User: I have a nanobody designed against the U-box domain of rice U-box domain-containing protein 12.

Target: IIPDEFRCPISLELMQDPVIVSSGQTYERSCIQKWLDSGHKTCPKTQQPLSHTSLTPNFVLKSLISQWCEANGIE

Starting binder: EVQLVESGGGLVQPGRSLTLSCAASGFISSISNMGWYRQAPGKQRELVALINRRGSRYADSVKGRFTISRDNAKNSIYLQMNSLRPEDTALYYCAAFAFRDTGLYDYWGQGTQVTVSS

In silico complex, binder last:
């Protein structure tokens, strides 16, 4: 069972490159990038306008996910 | 083109239950995820529940009370809402997301009103 905090809020898949958007939510980079490339400027989870579209890597979460995957035999 | 039609909203007393339904039609083979959002007056729209082939996810405020399910044969999802509270009053939208090479596309229903009032 994958913890909710390790899954992208939109794709529901385990995140490999978690990034933080201006709303403070974390998404899989490829998922949120496709959202933005489609012309959206909103947080998919809240539909709230984003103040900017820069994506910040969430290295702490990526490390936690990697540790969880190793502990559970997941690549 | 994907079309989403919600039903099942209504006026109910606190503590009661409702089931919302959403039927998808059109080019549904491209849809990866479906779910429910809600928007109360004067508030932001928020994700309530989302489901794909592998599982479901819920907003913290509804965990343990709401259950999302899907019927692949009918191309439909459902939201079972138990132990309803006044703060659950909102316009509930069905949403679908298609992950394509050119982007992520979203589709929305017109919404169904749920009112929880004594």
């Amino acid at each position: 069972i994958i913890p909710d905090e390790f899954r992208c809020p939109i794709s529901l898949e385990l995140m490999q490159d978690p990034v933080i958007v201006s709303s403070g939510q974390t998404y899989e980079r490829s998922c949120i990038q496709k959202w933005l490339d489609s012309g959206h400027k909103t947080c998919p989870k809240t539909q709230q306008p984003l103040s900017h579209t820069s994506l910040t890597p969430n290295f702490v979460l990526k490390s936690l996910i990697s540790q969880w995957c190793e502990a559970n035999g997941i690549e | 083109e994907v079309q989403l039609v919600e039903s099942g909203g209504g006026l109910v007393q606190p503590g009661r239950s409702l089931t919302l339904s959403c039927a998808a039609s059109g080019f549904i083979s491209s849809i990866s995820n479906m779910g429910w959002y809600r928007q109360a007056p004067g508030k932001q729209r928020e994700l309530v529940a989302l489901i794909n082939r592998r599982g479901s996810r819920y907003a913290d405020s509804v965990k343990g009370r709401f259950t999302i399910s899907r019927d692949n044969a009918k191309n439909s999802i459902y939201l079972q809402m138990n132990s309803l509270r006044p703060e659950d009053t909102a316009l509930y939208y069905c949403a679908a997301f298609a992950f394509r090479d050119t982007g992520l596309y979203d589709y929305w229903g017109q919404g169904t009103q749920v009112t929880v009032s004594s």

How does it sit?

Reply: The structures and binding outcomes here are all predictions, with no measurements behind them. Numbering is sequential along each chain and follows no antibody scheme.

The binder's CDR1 and CDR2 meet the target loop from R7 to E13. CDR3 lies against the helix carrying target K34, W35 and S38, while framework residues reach target P44, K45, Q47 and Q48.

User: Take S56T/T102D/D106L. In CDR2, the S56 backbone hydrogen-bonds to target R7. In CDR3, T102 grazes target S38, and D106 rests on target W35 and hydrogen-bonds to H40. Would this mutant bind less well than the start?

Reply: No, it is predicted to bind better, and becomes the incumbent, the design that further substitutions build on. L106 keeps the W35 contact without the H40 bond, T56 only skims target D4 and R7, and D102 has no stable partner. Leucine plausibly suits the tryptophan ring better than a carboxylate does, though no substitution is isolated here.

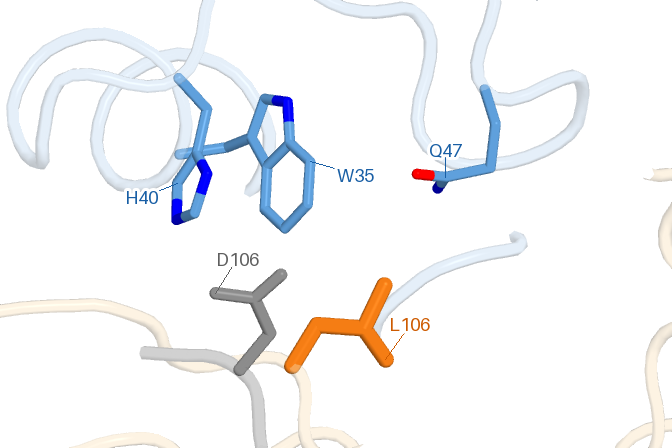
D106L beside target W35, H40 and Q47, with the old side chain gray, the new one orange and target residues blue. Here and below, any dashes link polar atoms that lie close in one sampled model; a bond that most other predictions lack is treated as absent in the text.

User: F97 in CDR3 lies against target I10. What's the effect of F97Y on binding?

Reply: Neutral, as modelled, so F97 stays. Y97 touches target I10 and W35, suggesting that the site tolerates a hydroxyl on the same ring without rewarding it.

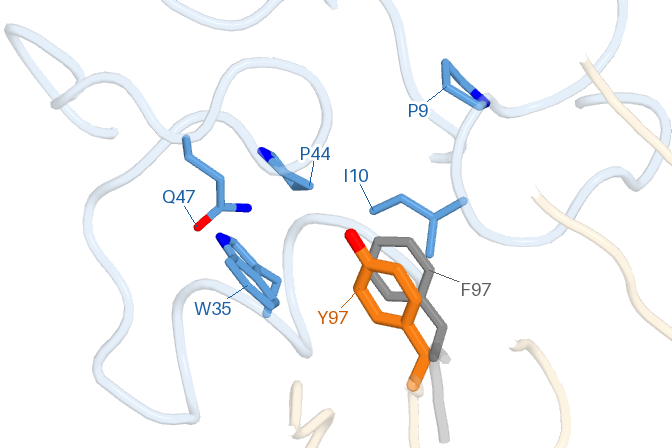
F97Y with target I10, W35 and P44.

User: In CDR2, I51 brushes target L12 and Y58 brushes target D4, while binder F97 contacts target I10. If I51F/Y58H/F97L were made, would it lose grip?

Reply: Yes, its predicted grip loosens greatly, and the incumbent stays. No reliable binding arrangement emerges, so contacts cannot explain the loss. Removing the ring at 97 or disturbing the shape of CDR2 could contribute.

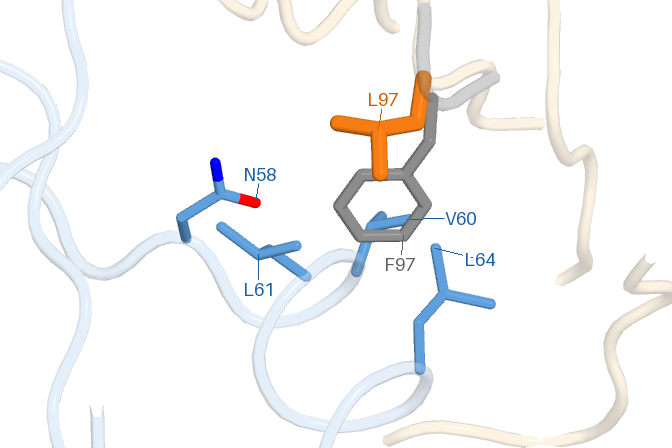
F97L with target N58, V60, L61 and L64, the old binder overlaid on the new pose.

User: R57 in CDR2 lies across target D4, P9 and L12, hydrogen-bonds to the R7 backbone, and sits near the like charge of K45. Is binding preserved in R57M?

Reply: Yes, essentially preserved in the prediction, and R57 is retained. M57 contacts target D4, R7, P9 and L12. A long, flexible chain apparently does much of the job, and removing the repulsion may offset the lost hydrogen bond.

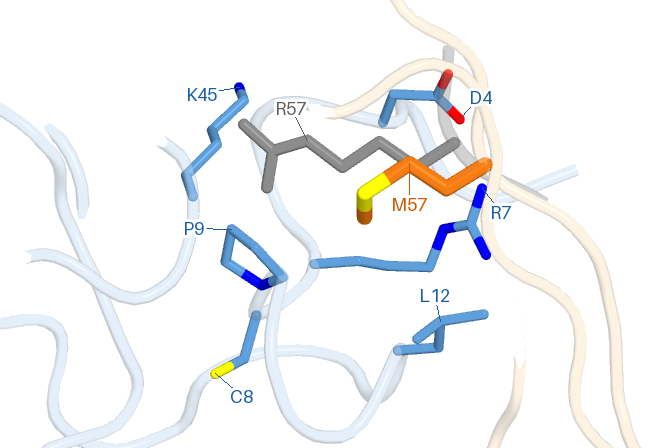
R57M among target D4, R7, P9, L12 and K45.

User: G103 in CDR3 scarcely reaches target K34 and S38. Explain whether G103L gains or loses affinity compared with the incumbent.

Reply: It gains predicted affinity and becomes the incumbent. L103 settles against target D37 and S38. Binder D102 gains a salt bridge and L104 a backbone hydrogen bond, both with target K34, and binder Y105 meets S38, although some other backbone bonds disappear. Leucine probably covers helix surface that glycine leaves bare and helps seat the loop.

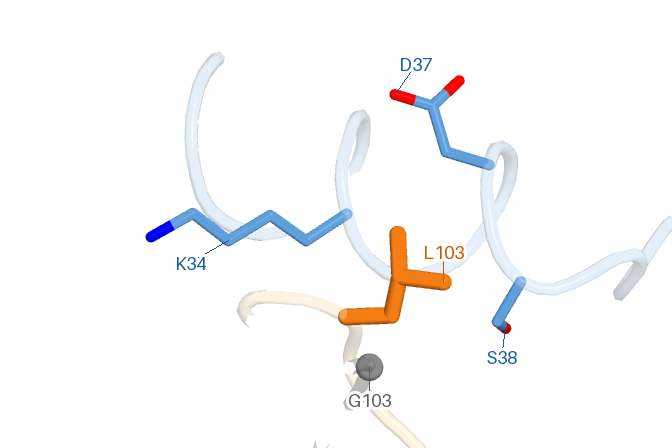
G103L beside target K34, D37 and S38.

User: R54 in CDR2 now only grazes target E13. In CDR3, F99 rests on target K34 and L106 on target W35. Would R54N/F99W/L106F bind less well than the incumbent?

Reply: Yes, far less well by prediction, so it is set aside. Its placement is too uncertain to give contacts. The larger rings may crowd the helix, but their effects cannot be separated from the loss of R54's charge.

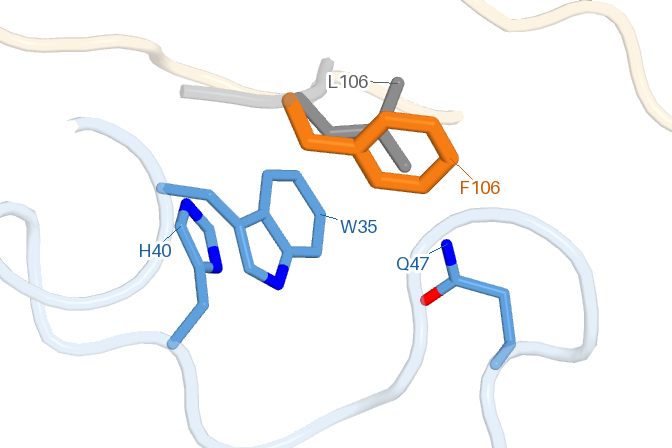
L106F with target W35, H40 and Q47.

User: N52 in CDR2 hydrogen-bonds to the backbone of target S11 and touches L12. What does N52F do to binding?

Reply: Negative, and strongly so in the prediction, so N52 stays. The mutant has no dependable pose. Phenylalanine's side chain cannot make that hydrogen bond, and its ring may be too bulky so near the target backbone.

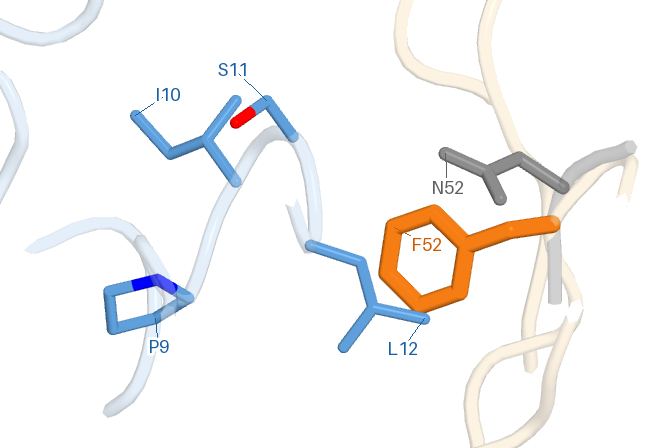
N52F with target P9, I10, S11 and L12.

User: Binder R54 skims target E13, binder R57 spans target D4, R7, P9 and L12, and binder F97 now contacts target I10, W35 and P44. Would R54N/R57V/F97Y lose grip?

Reply: Yes, its modelled grip loosens sharply, and the incumbent holds. N54 hydrogen-bonds to E13 and Y97 to the P44 backbone, but V57 reaches only L12, and binder T56 loses its backbone bond to R7. Since F97Y alone is neutral in an earlier background, the short valine is a plausible cause, though R54N may contribute. New hydrogen bonds need not make a better design.

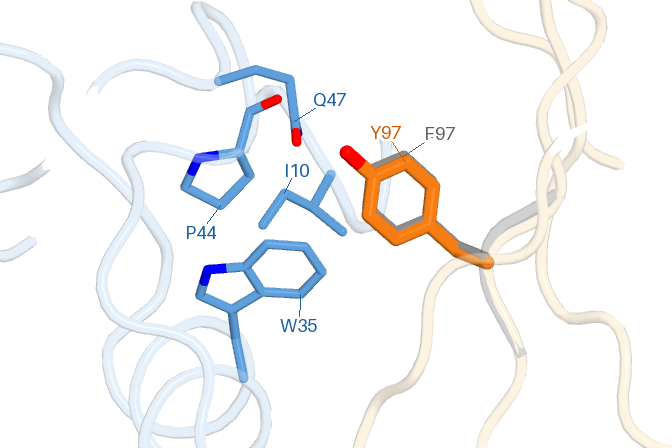
F97Y amid target I10, W35, P44 and Q47.

User: N33 in CDR1 hydrogen-bonds to the backbone of target I10. Is binding preserved in N33V?

Reply: Preserved and improved, as computed, making this the incumbent. V33 trades that bond for close contact with target S11 and L12, and binder N52 gains a hydrogen bond to target E13. A small nonpolar group likely suits the surface beside L12 better than an amide, which is costly to remove from water.

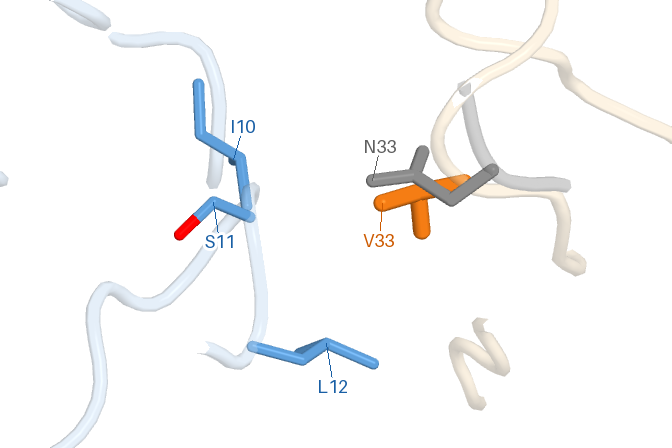
N33V beside target I10, S11 and L12.

User: Binder R57 now bonds to the backbones of target D4 and R7 while covering D4, P9 and L12. In CDR3, D102 pairs with target K34 and Y105 rests on target S38. Does R57Y/D102Y/Y105H gain or lose affinity, and why?

Reply: It loses a great deal of predicted affinity and is dropped. Y57 touches target L12 and hydrogen-bonds to K45, but gives up D4, R7 and P9. Y102 meets K34 without a salt bridge, and H105 merely brushes target S38 and H40. Weaker anchoring at both loop and helix probably adds up.

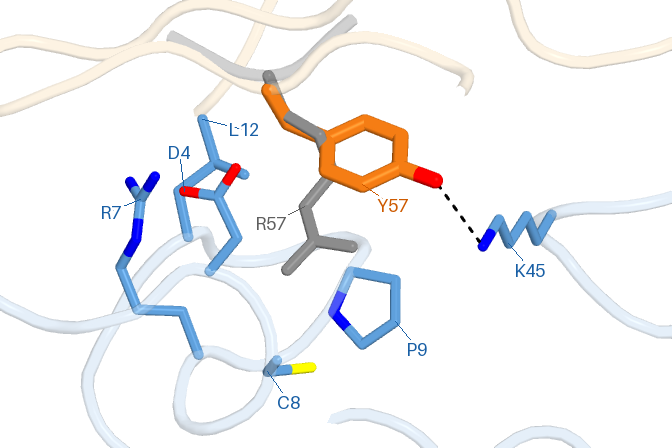
R57Y with target D4, R7, P9, L12 and K45.

User: L50 in CDR2 touches target L12, binder R57 spans target D4, R7, P9 and L12, and binder Y105 meets target S38. Would L50F/R57M/Y105D bind less well than the incumbent?

Reply: Yes, it is expected to bind far less well, so nothing carries forward. F50 and M57 both contact P9 and L12, and D105 hydrogen-bonds to target H40. Binder N52 loses its bond to target E13, and binder D102 its salt bridge to target K34. R57M alone is tolerated in an earlier background, so crowding by F50 or the new charge at 105 may be responsible.

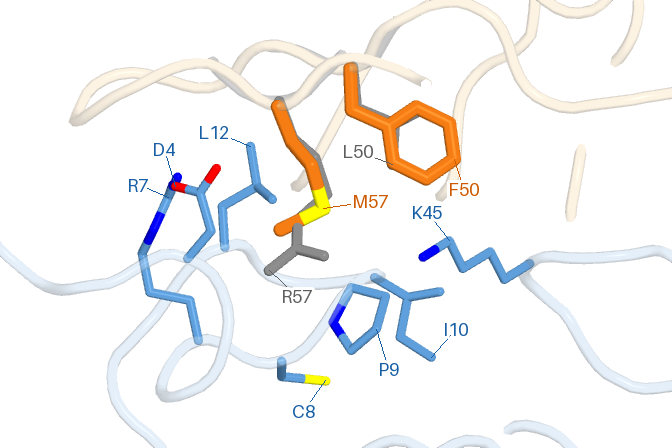
R57M and L50F with target D4, R7, P9, I10 and L12.

User: I51 in CDR2 makes only glancing contact with target L12. What's the effect of I51V?

Reply: Neutral, by prediction, and I51 remains. V51 is just as marginal to L12, so the missing methyl group probably matters little at the interface.

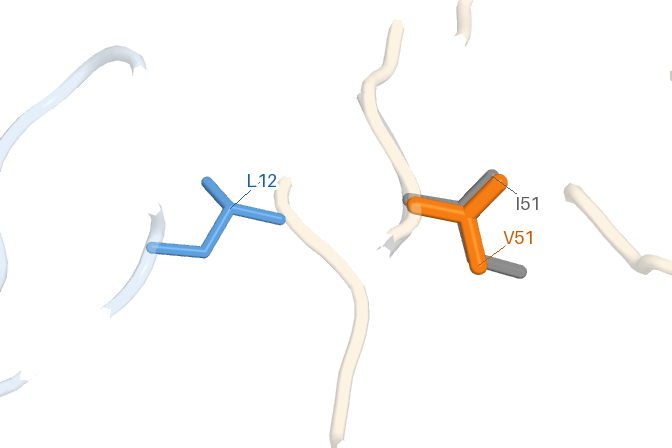
I51V near target L12.

User: Binder F97 nestles among target I10, W35 and P44. If F97W were made, would it lose grip?

Reply: Yes, its computed grip weakens greatly, so F97 stays. W97 keeps the same neighbours, but binder Y37 stops packing against target Q47, and binder R57 lets go of target D4. The double ring may nudge the binder out of position in a space that accommodates phenylalanine or tyrosine.

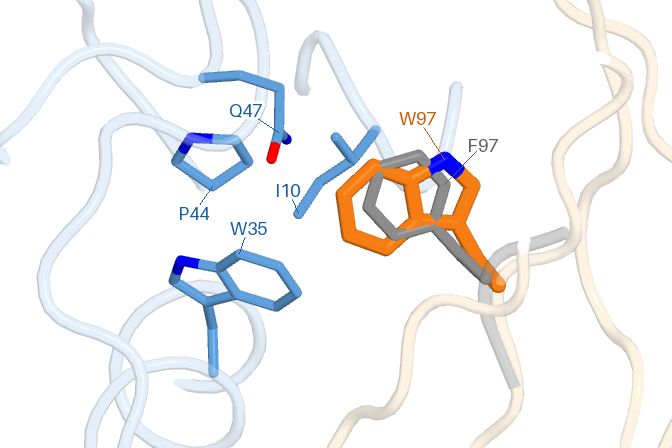
F97W among target I10, W35, P44 and Q47.

User: L104 in CDR3 lies against target K34 and W35, and its backbone hydrogen-bonds to K34 and S38. Is binding preserved in L104T?

Reply: No, predicted binding is much reduced, and L104 is kept. T104 retains W35 and S38 and adds a backbone bond to target H40, but loses K34. Binder F99 also leaves K34, and binder F97 leaves target P44. Threonine is probably too short and polar to fill the space between the lysine's chain and the tryptophan ring.

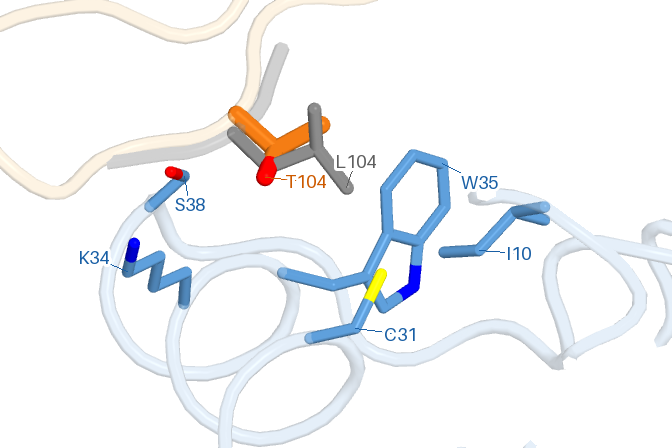
L104T with target K34, W35 and S38.

User: Which design is best overall?

Reply: The one carrying N33V/S56T/T102D/G103L/D106L, which is predicted to bind far better than the start, with a confidently modelled interface.

Final binder: EVQLVESGGGLVQPGRSLTLSCAASGFISSISVMGWYRQAPGKQRELVALINRRGTRYADSVKGRFTISRDNAKNSIYLQMNSLRPEDTALYYCAAFAFRDDLLYLYWGQGTQVTVSS

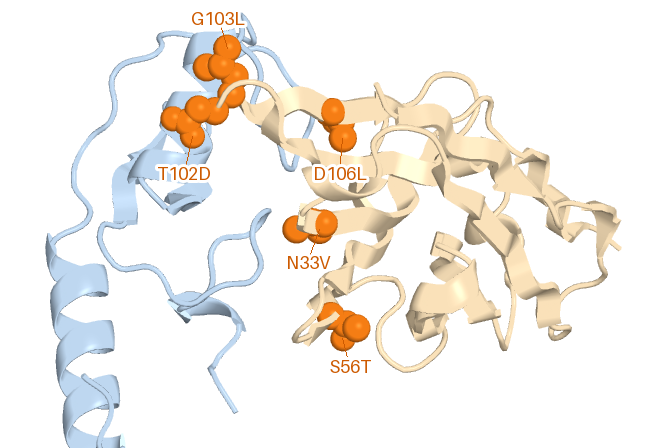
The final complex, with the target pale blue, the binder pale orange and side chains that differ from the start as orange spheres.

User: What does this target want from a binder?

Reply: The predictions favor nonpolar cover on the target helix, with binder L103 against target D37 and S38, and binder L104 against target K34 and W35. Binder L106 on W35 and D102 opposite K34 fit this surface too, though neither is assessed alone. Binder position 97 suits a single aromatic ring among target I10, W35 and P44.

Along the target loop around L12, they favor a small hydrophobic residue at binder position 33, a compact hydrogen-bonding one at 52, and a long, flexible one at 57. The binder's framework Y37, Q44, L47 and W108 complete the interface along target P44 to Q48.

They argue against phenylalanine at binder position 52, tryptophan at 97 and threonine at 104, each costly on its own. Valine or tyrosine at 57, and losing the salt bridge to target K34, also look unfavorable, but that evidence comes only from combined substitutions.